Client: The target is a bacterial bacteriocin-protection protein of the YdeI/OmpD-associated family.

Target sequence: MSQRNTRLPEPSRAQAPRERALVEAPGDTSAEGSRLSSETRSFETPLQLEAWLASHHATKQELWVRMFKKESGMPTVTWSDCVVAAIAWGWIDGQRKSLDDVSFLQRLTPRRAKSNWSKKNCEHAERLIAEGRMQPSGLAHVEAARQDGRWERAYAGSSEMVIPDDFLEALQKDPAASAFFATLDRRNLFAIYLRLQTAKRPETRQKRITTLIAELAGGKAIH

Starting nanobody: QVQLQESGGGLVQPGGSLTLSCAASGYTNNIIHIGWFRQAPGKENEGVAAIILTLDSTTYADSVKGRFTISRDNAKDTVYLRMNSLKPEDTAIYYCASFTRDYEKKEGRFYWGQGTQVTVSS

Modelled complex:
Amino acid sequence: MSQRNTRLPEPSRAQAPRERALVEAPGDTSAEGSRLSSETRSFETPLQLEAWLASHHATKQELWVRMFKKESGMPTVTWSDCVVAAIAWGWIDGQRKSLDDVSFLQRLTPRRAKSNWSKKNCEHAERLIAEGRMQPSGLAHVEAARQDGRWERAYAGSSEMVIPDDFLEALQKDPAASAFFATLDRRNLFAIYLRLQTAKRPETRQKRITTLIAELAGGKAIH
Amino acid sequence: QVQLQESGGGLVQPGGSLTLSCAASGYTNNIIHIGWFRQAPGKENEGVAAIILTLDSTTYADSVKGRFTISRDNAKDTVYLRMNSLKPEDTAIYYCASFTRDYEKKEGRFYWGQGTQVTVSS
């Protein structure tokens, strides 16, 4: 349970008009078929957020959840609540941005059909299924990911791809290599990662770094 | 950690224009480069444009040079991709991505947004 009860520097409870303004925000005034618009809502409990998703997951393309900072003392759903609720309904969390001194916005959107799954989100989905909380729209995304291998890769691949600091230092000294690196696709990034992760000896590692930087500076794809 | 959110996608006719936005939050002071990737149906992800903050420079894929412009509003931690002269082959999901240094772990990490759909069709 989230506890957001430390500070209320500006009009939290006494001026709940921000909550009223959010209620009358674009989501309330959107006309079907006239436009796509942002909708901003606050929720005190995960059940309230889940109820919104139950009513709107198939028709809306976006929800900005207003969440209050811990210091505000205001009851609010947490980021974790948003992640779990979104997965249950086939949605996914996105950008978080500041709204005012006491609150943030967390964006939720429908999950794209081929989006990747992290191990953590797979674990959330498994828990939702076991608890009987997974909804048909969320389960459809899980089943698609199971069928096309994304689910298995999420469990098999536990670490995110990272690029080590010694390579980064060499890269940053070469402007042409840096420019080409910044536009490399994931396949080439993974190839760099593998060549660096498999270099055991310092001499071998340094030679691979030098070679990789030279290839990047020449605009040559690694894969 | 860095969080990225894209906006500005949509349907546009060939020859038209769109501007995508990417709002960055979190540890944005450690970003090495930030930019745009895209993935068309049935194709692999490809880099489109990036700002290399450590070099104060920009770079573009050959397929978009002269048509796309990347820019940044430092005050808002927001990166823009202005896309002109759009072609059907530009149809893709466009992802904002950042490459960010973690000085404590001595590594660079990629952070990706959820993507925004751009569709170019008549």

Consultant: All structures and binding effects here are computed estimates that only experiments could confirm.

Client: What does the first step, the binder replacements L55A in CDR2 and R109I in CDR3, do?

Consultant: It is predicted to be damaging. L55 rests against target P175, and R109 against target V162. The variant has no reliable pose, so neither replacement can be singled out. The starting design remains the incumbent, the best so far, on which each step builds.

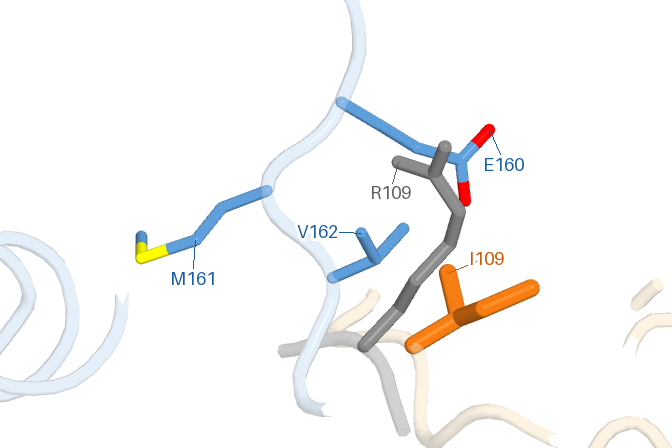
R109I near target E160, M161 and V162, with the old side chain gray, the new one orange and target residues blue. Each close-up shows one of several predicted models, with close polar atoms joined by dashes; only those that persist from model to model count as bonds in the text.

Client: What about L53F in CDR2?

Consultant: The modelled interface improves, and L53F joins the incumbent. Neither leucine nor phenylalanine touches the target consistently, so the contacts do not explain the gain.

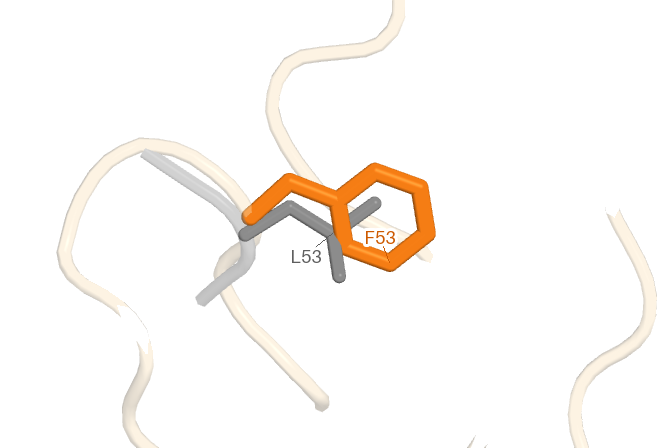
L53F, with no target residue close enough to draw.

Client: And A50L in CDR2 with G108E in CDR3?

Consultant: The predicted effect is strongly negative, so the incumbent stays. A50 sits against target A182, while G108 makes a backbone-to-backbone hydrogen bond with target I163. The variant cannot be placed reliably, but larger side chains may crowd either spot.

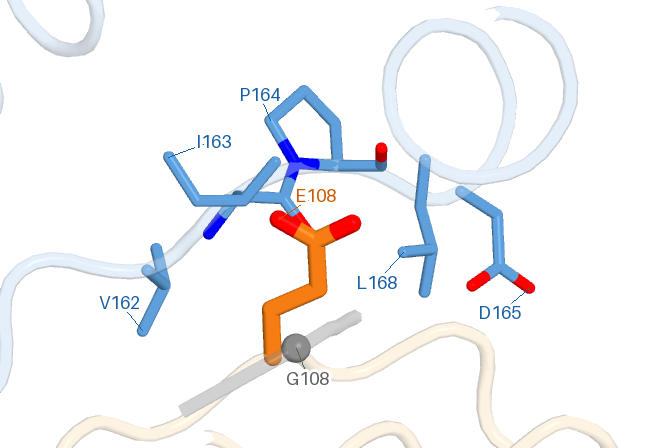
G108E laid onto the earlier pose, near target V162, I163, D165 and L168.

Client: How does H33V in CDR1 fare with E107Y in CDR3?

Consultant: This pair is expected to reduce affinity sharply and is dropped. H33 lies against target F181 and A182. E107 touches target V162, and its backbone hydrogen-bonds to target D165. Without a dependable model of the variant, it is unclear which contacts suffer.

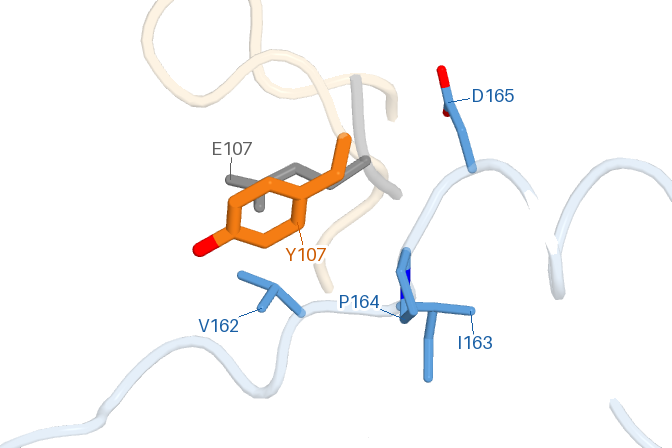
E107Y laid onto the earlier pose, near target V162, I163, P164 and D165.

Client: What happens with R101Q and Y111F, both in CDR3?

Consultant: The modelled interface deteriorates, so neither is kept. R101 forms salt bridges with target D165 and E169 and leans on target L168. Neutral glutamine retains only the L168 contact, although binder F37 gains contact with target L184 and D185. Lost charge pairing is the likely cause, since position 111 has no consistent contact, but the two replacements are not separated.

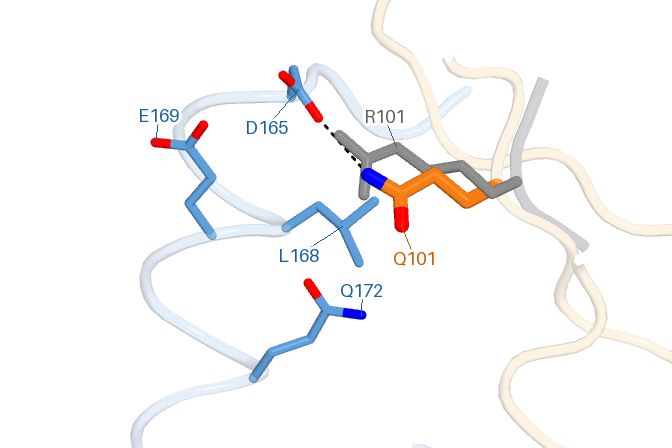
R101Q near target D165, L168, E169 and Q172.

Client: And R101P with the same Y111F?

Consultant: That is predicted to be very harmful and is discarded. No trustworthy pose emerges. Because Y111F is shared with the previous step, the extra damage points to proline, which also lacks the charge and may distort the loop.

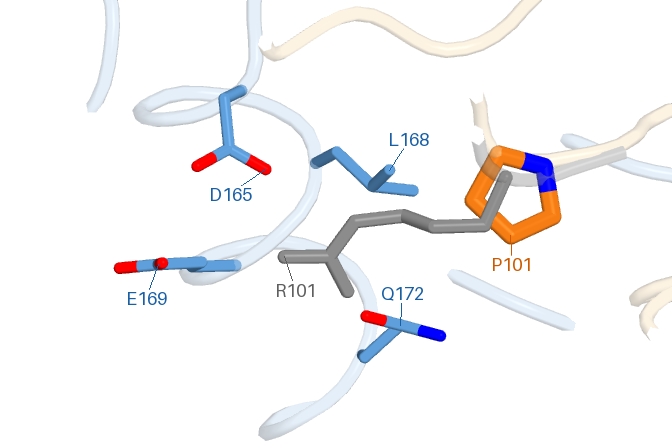
R101P near target D165, L168, E169 and Q172.

Client: What does I31T in CDR1 do alone?

Consultant: Its predicted effect is negative, and I31 stays. Neither residue engages the target steadily. Binder L55 gains contact with target S178, but the hydrogen bond from binder E107 to target D165 disappears, suggesting an indirect effect.

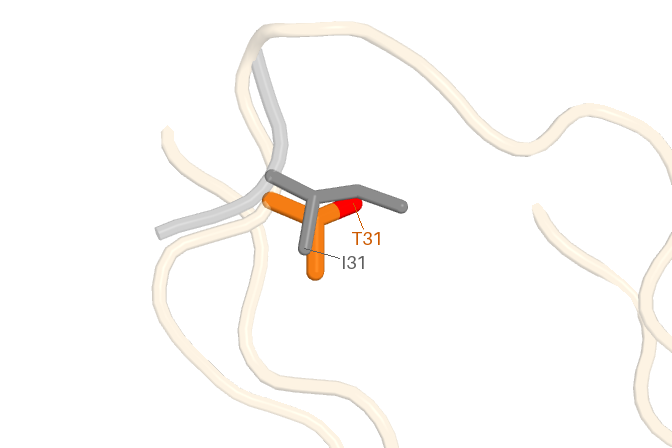
I31T, with no target residue within drawing range.

Client: How about I34T in CDR1 together with E107Y?

Consultant: This step is predicted to be damaging and is not adopted. Position 34 has no steady target contact either way. Y107 still touches target V162, but its backbone bond to target D165 is gone, which may matter. Binder T59 and R109 also release target A179 and V162, respectively, while binder F37 picks up target L184 and D185.

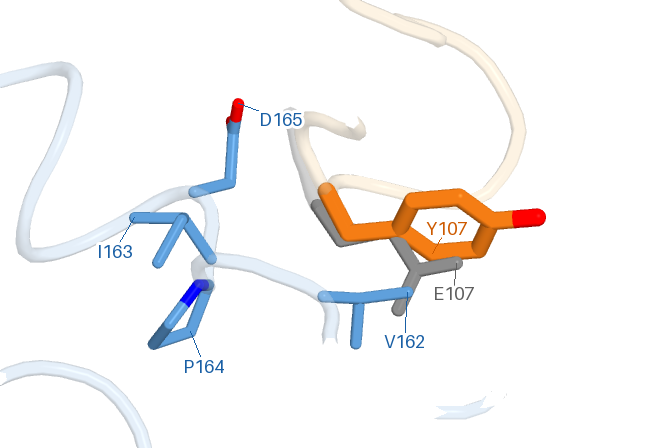
E107Y near target V162, I163, P164 and D165.

Client: What of I32L in CDR1 with L55V in CDR2?

Consultant: The modelled interface deteriorates badly, leaving the incumbent in place. I32 meets target L168, and L55 meets target P175. Both replacements stay hydrophobic, so shape may matter at one or both sites, though the variant's pose is too uncertain to show how.

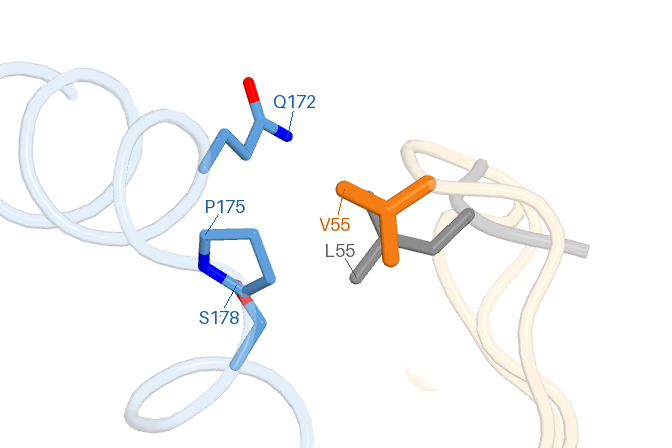
L55V near target Q172, P175 and S178.

Client: And I52V in CDR2 with E107R?

Consultant: They are expected to reduce affinity and are left out. I52 sits against target A179 and A182, whereas the shorter valine only grazes these and target S178. R107 keeps contact with target V162 but loses the backbone bond to target D165. The binder shifts, bringing its T59 against target T183. Looser packing and the missing bond could both contribute.

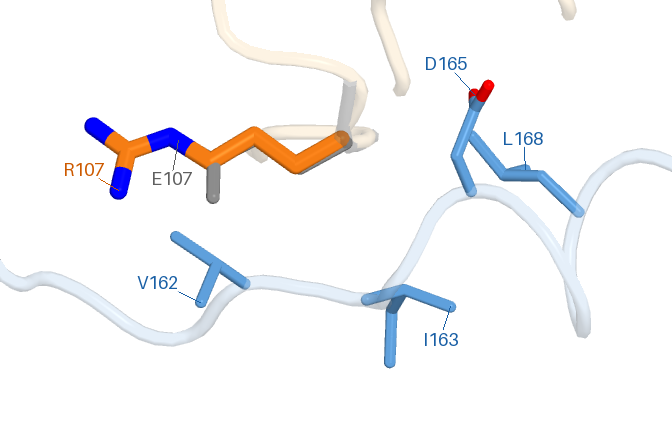
E107R near target V162, I163, D165 and L168, with the old binder laid onto the new pose.

Client: What comes of S57T in CDR2 with F99L in CDR3?

Consultant: The pair is predicted to be advantageous, and both enter the incumbent. Position 57 makes no consistent contact. F99 presses on the hydrophobic target residues I163, L168 and F181, which leucine only brushes. A smaller hydrophobic side chain might fit more comfortably, but lighter contact does not itself explain the gain, and neither replacement is isolated.

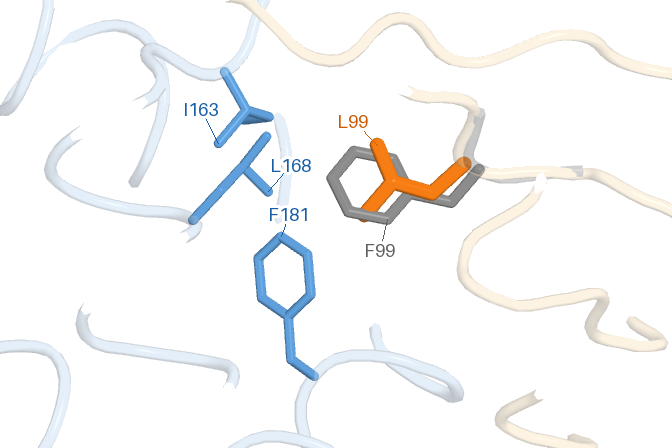
F99L near target I163, L168 and F181.

Client: What about L99D with G108R, both in CDR3?

Consultant: A strongly negative effect is predicted, so both are rejected. The binder adopts a different pose. D99 leaves the hydrophobic patch and skims target V162 and Y193, while R108 hydrogen-bonds to the target backbone from E160 through I163. Those bonds may be poor compensation for losing the original backbone pairing, and burying aspartate in that patch would probably be costly.

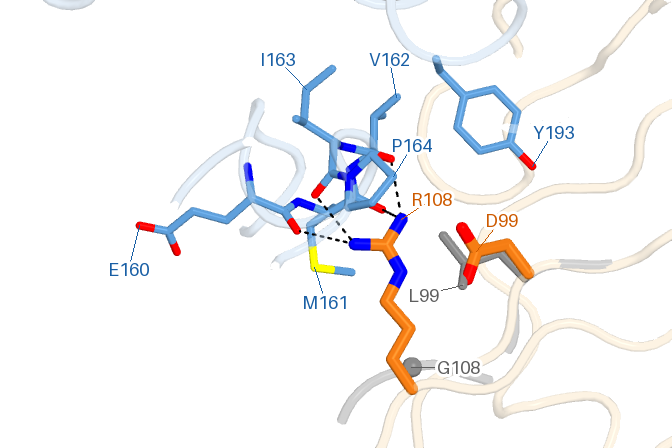
G108R and L99D near target E160 through P164 and Y193, with the old binder laid onto the new pose.

Client: How does H33V fare by itself?

Consultant: It is predicted to be highly damaging, so H33 is retained. Histidine covers target F181 and A182, while valine scarcely reaches A182. Binder F110 trades target F181 for M161, and binder E107 loses its bond to target D165, although binder G47 gains a backbone bond with target T183. The histidine ring probably supports the surrounding packing.

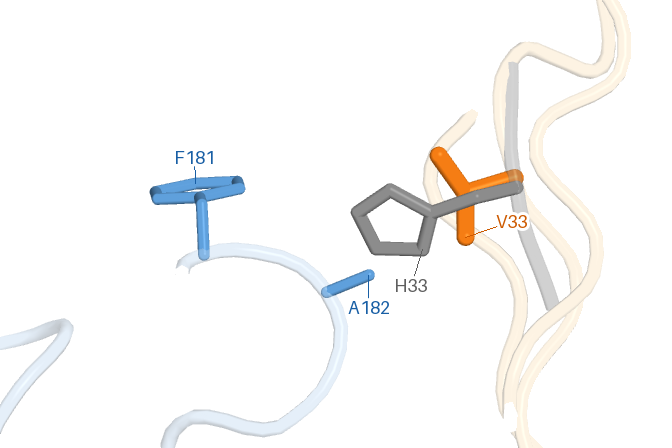
H33V near target F181 and A182.

Client: And G35A in CDR1 with E107G?

Consultant: This step is expected to enhance affinity, and the variant becomes the incumbent. Position 35 lightly touches target A182 before and after. G107 gives up contact with target V162 but, unlike tyrosine or arginine, preserves the backbone bond to target D165, suggesting that the backbone matters most here. Binder R101 gains contact with target L168, while binder I52 releases target A182 and binder K106 loses its hold on target D165. Either replacement could be responsible.

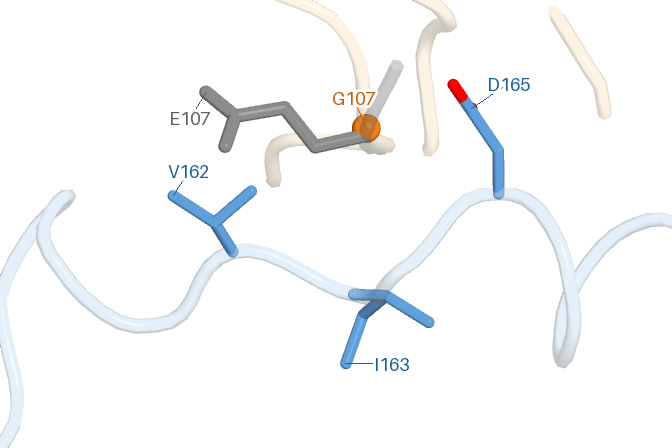
E107G near target V162, I163 and D165, with the old binder laid onto the new pose.

Client: What does A35F in CDR1 do with G108N?

Consultant: It is predicted to be severely harmful, and the incumbent stands. F35 presses on target A182. N108 keeps the backbone pairing with target I163, adds hydrogen bonds to I163 and D165, and contacts I163 and L168. However, the pose shifts: despite gains elsewhere, binder I32, H33 and F37 lose target L168, A182 and T183, respectively. The added bulk may lever those established contacts apart.

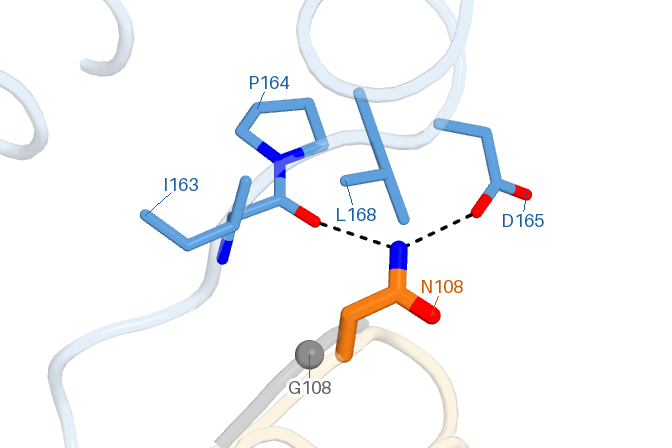
G108N near target I163, P164, D165 and L168.

Client: What about I31T on this incumbent?

Consultant: Here it is predicted to be harmless, with essentially no change, and is not carried forward. Position 31 still has no steady contact. Binder I52 regains target A182 while binder R101 loses target L168. Its earlier cost apparently depends on the surrounding sequence.

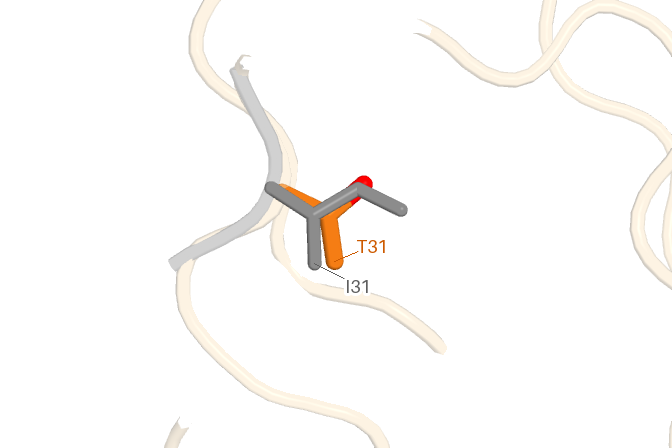
I31T, with no target residue near enough to show.

Client: Which design is best overall?

Consultant: The incumbent carrying G35A, L53F, S57T, F99L and E107G. Its interface is confidently modelled and predicted to be far better than the starting one.

Final sequence: QVQLQESGGGLVQPGGSLTLSCAASGYTNNIIHIAWFRQAPGKENEGVAAIIFTLDTTTYADSVKGRFTISRDNAKDTVYLRMNSLKPEDTAIYYCASLTRDYEKKGGRFYWGQGTQVTVSS

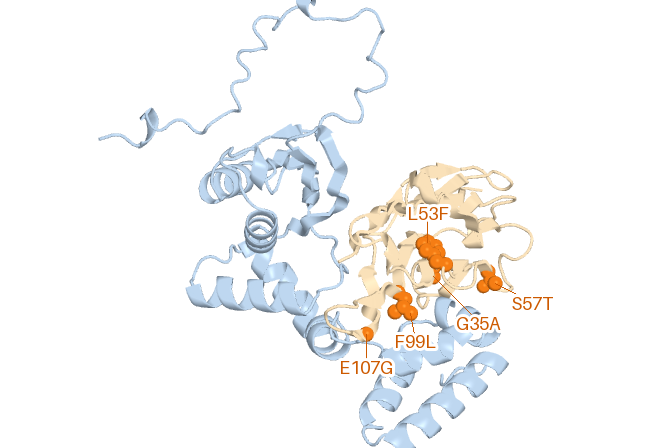
The final complex, with the target pale blue, the binder pale orange and side chains that differ from the start as orange spheres.

Client: What does this target want from a binder?

Consultant: The predictions favor hydrophobic side chains, here binder I32, L99 and F110, over target I163, L168, F181 and L189. They favor arginine at 101 to pair with target D165, and glycines at 107 and 108, whose backbones bond to target D165 and I163. Along the target helix from P175 to T183, they favor histidine at 33, small residues at 35 and 50, and the hydrophobic I52 and L55. Of these preferences, H33 has the most direct support, since the rest come from paired replacements or contacts alone.

They disfavor bulk at 35, 50 or 108, aspartate at 99, glutamine or proline at 101, tyrosine or arginine at 107, and shorter side chains at 33, 52 or 55. Extra contacts appear to offer little when they displace the binder from its established pose.